# Side-chain swaps in a minibinder against a Leifsonia NIPSNAP protein

The surface this binder covers, on a NIPSNAP domain-containing protein from Leifsonia, spans helices, strands and a loop. It mixes leucine and aromatic side chains with acidic groups and arginines.

Target sequence: MITCVVHYTIDPAKIGAFEEFAAAWIRLVNRHGGEHHGYFLPGEGASDQALALFTFPSLAAYERYRQLFGVDPEFIAADRIRDESGCVIRYDRTFMRPLLPRDLQTLEAD

Starting binder, 70 residues: SPKLTMEETSALLRELFREEFGAAPTDQQMLGIYEEVDRAKPGERALLTRAQIEEAFRVWARKYRARHGQ

Modelled complex:
Amino acid sequence: MITCVVHYTIDPAKIGAFEEFAAAWIRLVNRHGGEHHGYFLPGEGASDQALALFTFPSLAAYERYRQLFGVDPEFIAADRIRDESGCVIRYDRTFMRPLLPRDLQTLEAD
Amino acid sequence: SPKLTMEETSALLRELFREEFGAAPTDQQMLGIYEEVDRAKPGERALLTRAQIEEAFRVWARKYRARHGQ
């Protein structure tokens, strides 16, 4: 289990475009072997920070998903929303090991 | 210099790892390398040349050795 953690610095004036990009990407991850836990948008505090979390069952599953970037028409369409609006200024992508609520149910059911 | 696809990038990184360390990388090592490759990109979707991928790998390897006392 591998969780992708993406921190975004966004242009706050373009939050609507970022939300469209995020909604599209949630669907793409869920369709392509992942589980999206959501985008987390500015609330109180910094107006230009956002977070995305999504999990894949293996490195192989993640690599299959990543190979669609720039190839699959739906990934290209979602990328276009981000790129044409300029809503994302910077991003940072890291990988973490998940501990999710359902993981605790599995351990307890042992 | 031509840019590599994501598939070609993955294959090259595994080759570089084997040349450097004499074994296949673990999944965790590959993820660490992908983090470093992502930092080298001029944009979120940018593909990299062979030379850029090799430099990202060298940066990762230096950090990895420093963390593991090698």
């Amino acid at each position: 289990m591998i969780t992708c953690v993406v921190h975004y610095t966004i242009d706050p004036a373009k939050i609507g475009a970022f939300e469209e990009f995020a909604a599209a990407w949630i669907r793409l991850v869920n369709r392509h072997g992942g589980e999206h836990h959501g985008y987390f948008l500015p609330g109180e505090g910094a107006s230009d920070q956002a977070l995305a979390l999504f999990t894949f069952p293996s490195l192989a599953a993640y690599e299959r998903y990543r190979q669609l970037f720039g190839v699959d028409p739906e990934f290209i369409a979602a990328d276009r929303i981000r790129d044409e609006s300029g809503c994302v200024i910077r991003y940072d992508r890291t990988f973490m090991r998940p501990l999710l609520p359902r993981d605790l149910q599995t351990l307890e059911a042992d | 210099s031509p840019k590599l696809t994501m598939e070609e990038t993955s294959a090259l990184l595994r080759e570089l790892f084997r040349e450097e360390f004499g074994a296949a990388p673990t999944d965790q090592q590959m993820l660490g390398i992908y983090e470093e490759v992502d930092r080298a990109k001029p944009g979120e979707r940018a593909l990299l040349t062979r030379a850029q991928i090799e430099e990202a790998f060298r940066v990762w390897a230096r950090k990895y050795r420093a963390r593991h006392g090698q």

Every structure and outcome here reflects a computed view of the interface, with nothing measured in a lab. Each design is made from the working design, meaning the best so far, and is compared with it.

## R14->Q

Binder R14, in helix 1, forms a salt bridge with target E63. Say we put glutamine there: gain, loss or no real change in binding?

No real change is predicted, and R14 stays. Q14 has no lasting contact, but binder S10 gains a hydrogen bond to E63, which may compensate.

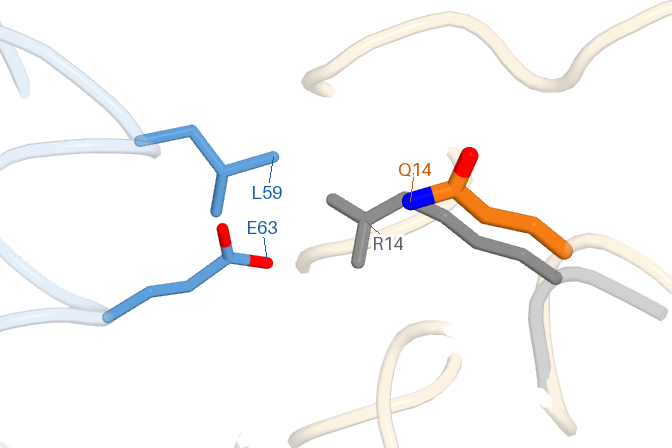
R14->Q near target L59 and E63, with the old side chain gray, the new one orange and target residues blue. In every panel, a dashed line is a polar contact in that particular model; the discussion ignores those that don't recur across predictions.

## A24->P

Binder A24 sits in a loop, without steady target contact. Is proline an improvement or a regression?

Neither: predicted binding is on par, and A24 stays. Proline also makes no steady contact, and the loop seems to tolerate its rigidity.

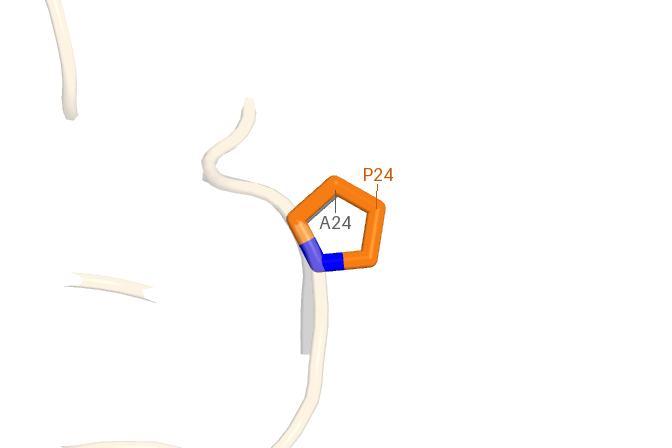
A24->P, with no target residue near enough to draw.

## Y34->R

Binder Y34, in helix 2, lies against target L59, E63 and F95 and hydrogen-bonds to E63. Should arginine be considered a downgrade?

Yes, a large predicted downgrade. The binder has no reliable placement, perhaps because a flexible, charged chain cannot replace a ring against nonpolar neighbors.

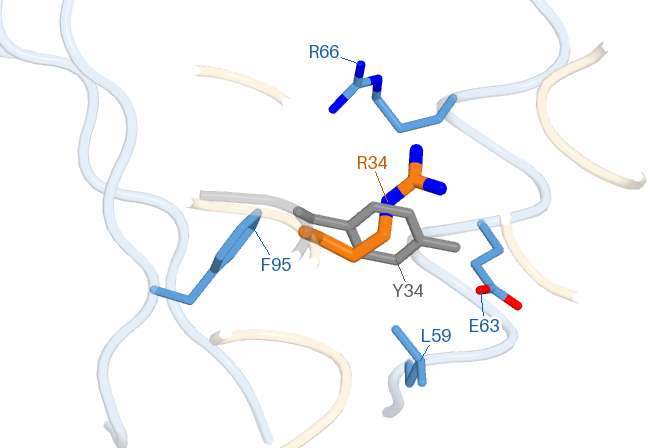
Y34->R with target L59, E63, R66 and F95.

## S10->Y and M30->W

Binder S10, in helix 1, grazes target E63, while binder M30, in helix 2, rests on target L59. How do tyrosine and tryptophan, respectively, affect affinity?

Predicted affinity falls sharply, and the binding arrangement becomes uncertain. The larger rings may crowd the interface, though neither swap can be blamed alone.

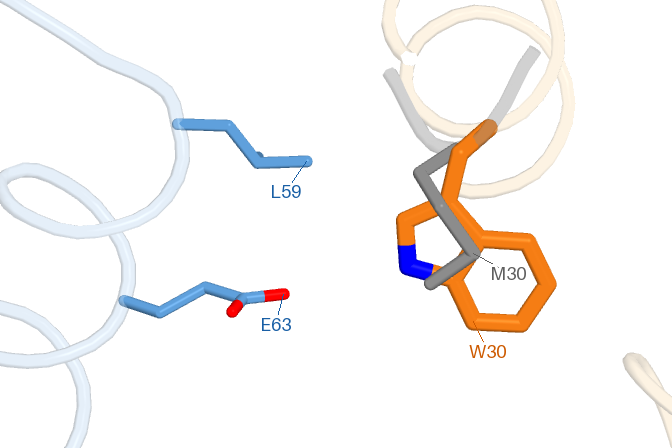
M30->W with target L59 and E63.

## Y34->V

Binder Y34 spans target L59, E63 and F95. With valine there, would the binder hold on more firmly?

No, less firmly in the prediction, which settles on no convincing complex. Valine is nonpolar, but probably misses tyrosine's reach and its hydrogen bond to E63.

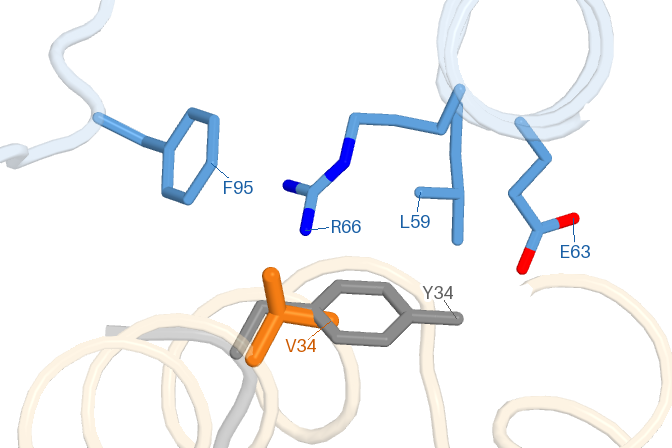
Y34->V with target L59, E63, R66 and F95.

## M6->K

Binder M6, in helix 1, leans against target R66. Does lysine enhance binding?

No, it reduces predicted binding and leaves the binder's position unclear. A likely reason is that it brings positive charge to an arginine, where methionine is neutral.

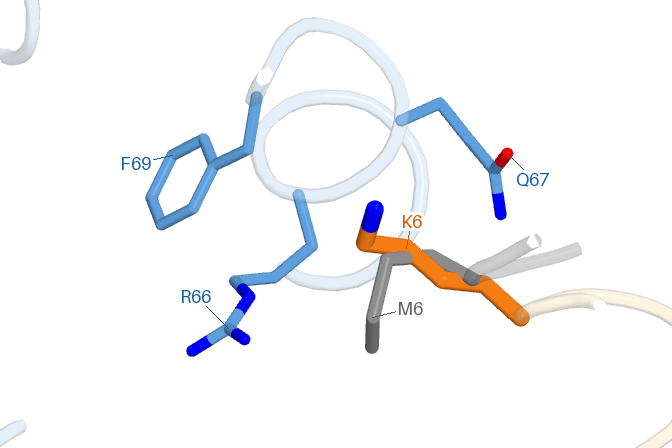
M6->K with target R66, Q67 and F69.

## G43->F

Binder G43, in a loop, just brushes target Y91. Say it becomes phenylalanine: gain, loss or no real change?

No real change is predicted, so G43 stays. The ring also only brushes Y91, apparently adding little packing. Binder S10 gains a hydrogen bond to target E63, while binder Y34 leaves target F95.

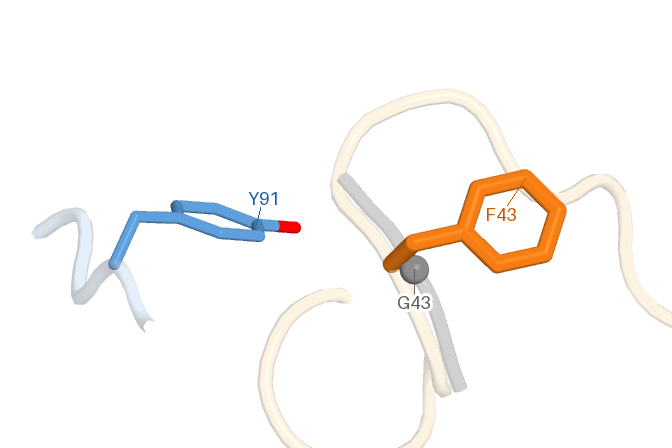
G43->F with target Y91.

## K41->M and I53->V

Binder K41, in the loop, holds its positive charge near target R66, and binder I53, in helix 3, has no steady target contact. Are methionine and valine, respectively, an improvement or a regression?

A large predicted improvement, and both enter the working design. M41 lightly touches target R66, Y91 and R93, while V53 stays out of steady contact. Binder M6 gains target F69, and binder Y34 leaves target L59. Binder E44 leaves target R82 and trades its salt bridge with target R93 for a backbone hydrogen bond. Relief of charge repulsion is plausible, but this design cannot separate the swaps.

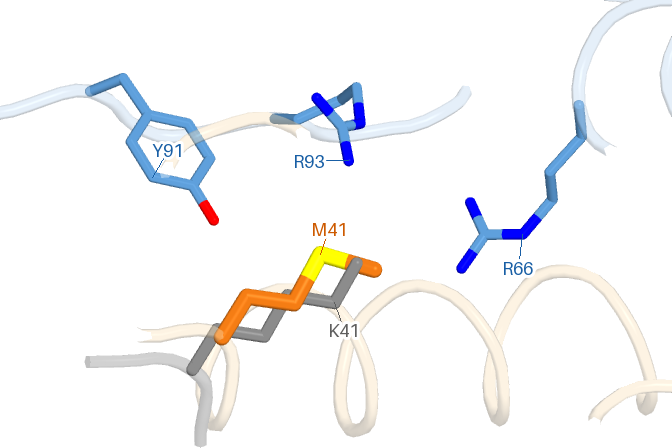
K41->M with target R66, Y91 and R93.

## Y34->Q and D38->F

Binder Y34 now contacts target E63, R66 and F95. Binder D38, also in helix 2, forms salt bridges with target R66 and R93 and a backbone hydrogen bond with target Y91. Are glutamine at 34 and phenylalanine at 38 a downgrade?

Yes, a steep predicted one, with no dependable placement. Losing the tyrosine ring, the acid between the arginines, or both could be responsible.

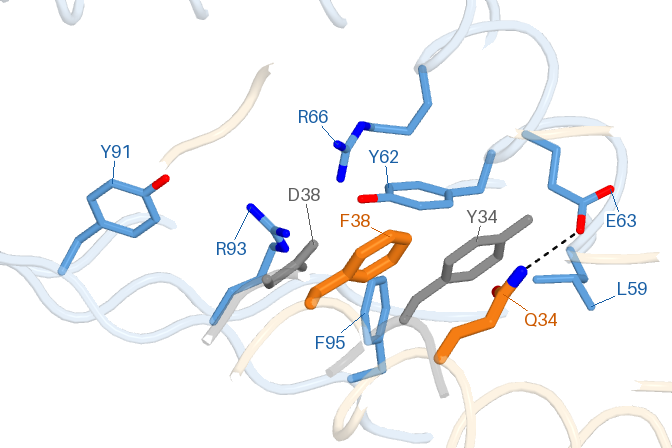
Y34->Q and D38->F with target L59, Y62, E63, R66, Y91, R93 and F95.

## E35->Q

Binder E35, in helix 2, sits against target T94 and F95 and hydrogen-bonds to the F95 backbone. What does glutamine do to affinity?

Computed affinity decreases. Q35 still meets F95 but loses T94 and the hydrogen bond, suggesting that a carboxylate is the better partner for this strand's backbone.

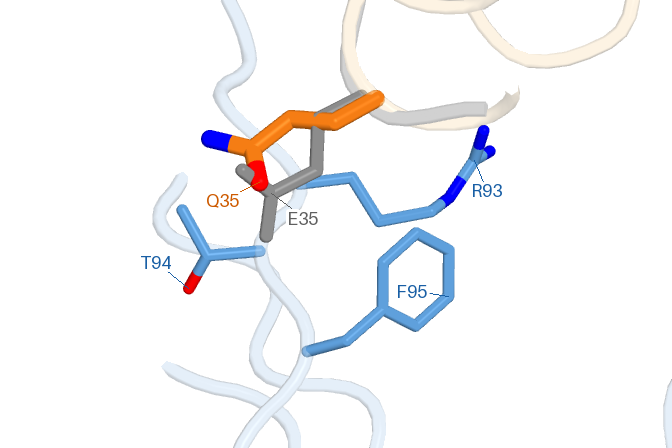
E35->Q with target R93, T94 and F95.

## R45->V

Binder R45, in the loop, lies against target W25, F69 and D79, forming a salt bridge with D79 despite nearby target R82 and R93. Would valine hold on more firmly?

No, the predicted hold is far weaker. V45 touches W25, F69 and D79 without the salt bridge, which seems to outweigh any repulsion relieved. Among other shifts, binder M6 loses target F69, and binder Y34 trades target R66 for L59.

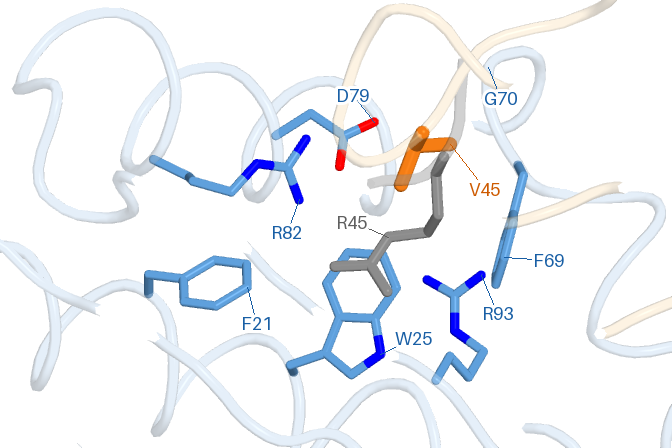
R45->V with target F21, W25, F69, G70, D79, R82 and R93.

## R14->A

Binder R14 still pairs with target E63. Does alanine enhance binding?

No, predicted binding drops greatly. A14 makes no steady contact, and binder M6 loses target F69. Binder S10, Y34 and R39 gain contacts with target E63, L59 and D92, respectively. Since glutamine gives up the same salt bridge harmlessly in the starting design, that loss alone cannot explain this. Side-chain length or the changed background may matter.

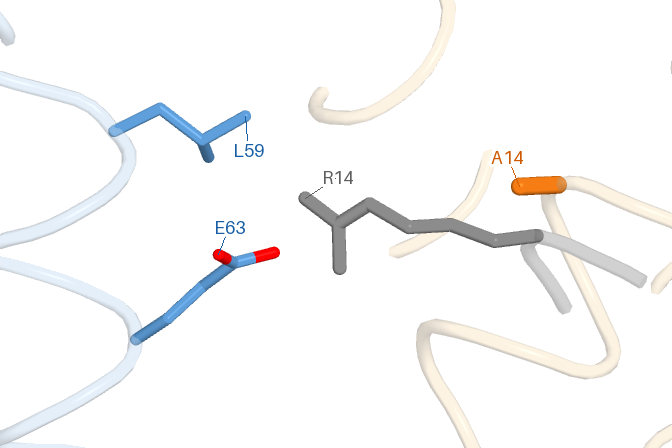
R14->A with target L59 and E63.

## G43->S

Binder G43 only skims target Y91. Say we substitute serine: gain, loss or no real change?

A predicted gain, and S43 joins the working design. It grazes target R82 and Y91, which hardly explains the result. A small polar side chain may steady the loop in a way that phenylalanine does not.

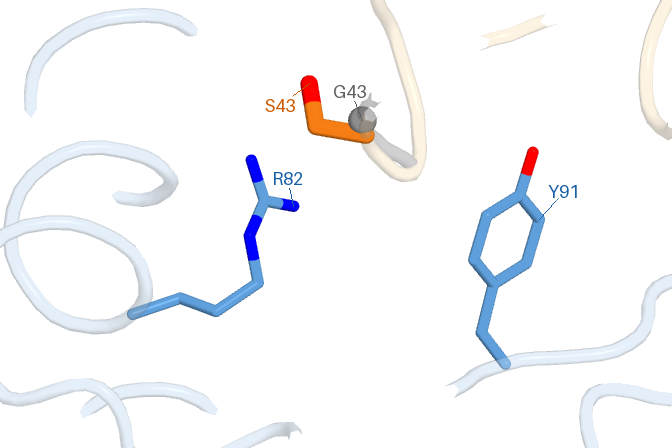
G43->S with target R82 and Y91.

## R45->Y

Binder R45 rests on target W25 and F69 and pairs with target D79. Is tyrosine an improvement or a regression?

A predicted regression. Y45 nestles against target F21, W25, F69 and R93 and hydrogen-bonds to W25, while binder E44 regains target R82. As with valine, the D79 salt bridge is gone, and aromatic packing apparently cannot replace it.

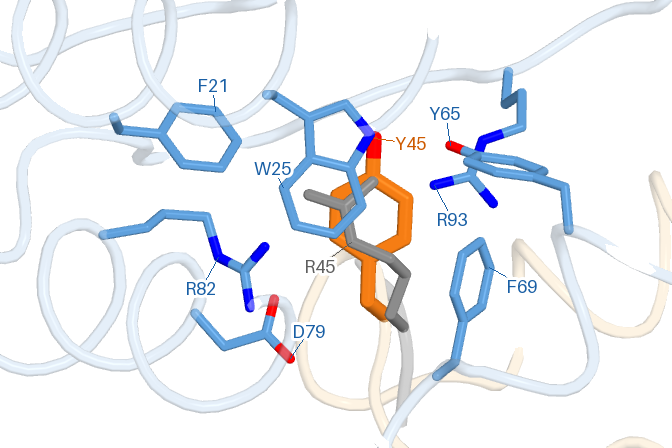
R45->Y with target F21, W25, Y65, F69, D79, R82 and R93.

## M41->R

Binder M41 makes glancing contact with target R66, Y91 and R93. Should arginine count as a downgrade?

Yes, a large one by prediction. R41 returns positive charge to the vicinity of R66, supporting the idea that lysine is repelled there too. Binder M6 loses target F69, binder Y34 trades target R66 for L59, and binder E44 loses its backbone hydrogen bond with target R93.

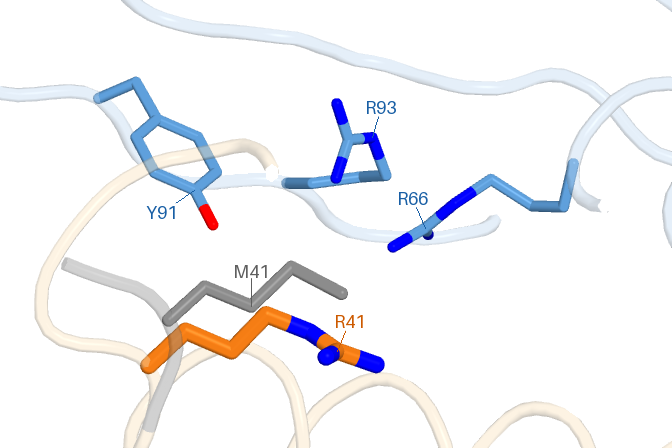
M41->R with target R66, Y91 and R93.

## E7->Y

Binder E7, in helix 1, lies against target Q67. How does tyrosine affect affinity?

Predicted affinity increases, and Y7 is carried forward. It meets the same Q67, so the contacts offer no clear explanation. A flat ring may simply cover the glutamine better.

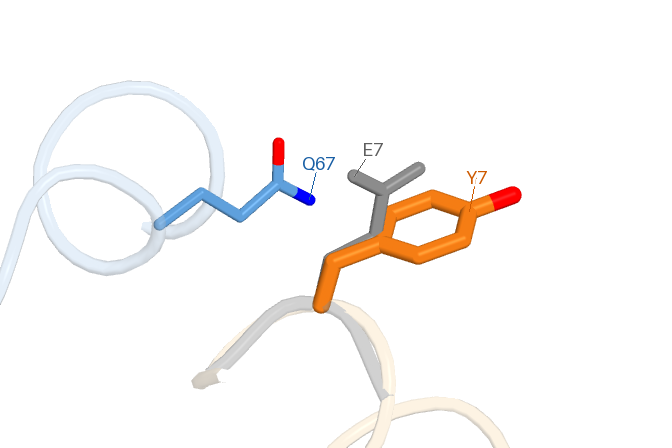
E7->Y with target Q67.

## What this target wants from a binder

The best design overall carries E7->Y, K41->M, G43->S and I53->V. It is predicted to bind far better than the start, with a confidently modelled interface.

Final sequence: SPKLTMYETSALLRELFREEFGAAPTDQQMLGIYEEVDRAMPSERALLTRAQVEEAFRVWARKYRARHGQ

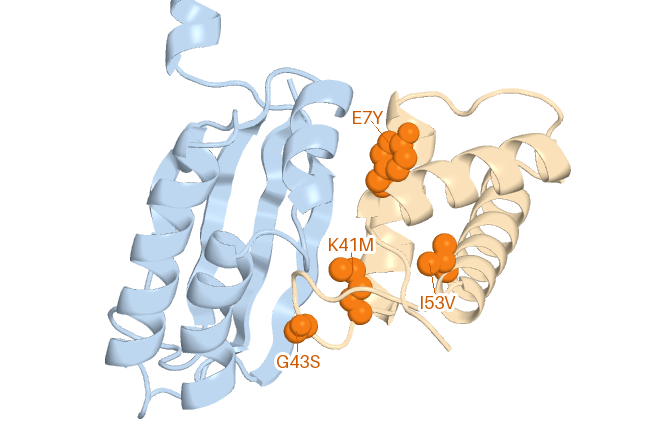
The whole final complex, with the target pale blue, the binder pale orange and side chains that differ from the start as orange spheres.

The predictions favor keeping the core of binder helix 2: tyrosine at 34 to cover target F95 and hydrogen-bond to E63, and glutamate at 35 for the F95 backbone. Binder M30 on target L59 and binder D38 between target R66 and R93 also look worth keeping, though neither is swapped alone.

In the binder's loop, they favor arginine at 45 to pair with target D79, neutral methionine at 41 and small, polar serine at 43. In helix 1, they favor methionine at 6, tyrosine at 7 and a long polar side chain such as arginine at 14.

They argue against positive charge at binder positions 6 and 41, beside target R66, and against bulky rings at 10 and 30 together. They also disfavor trimming binder R14 to alanine, or giving up the salt bridge of binder R45, even for extra aromatic contact.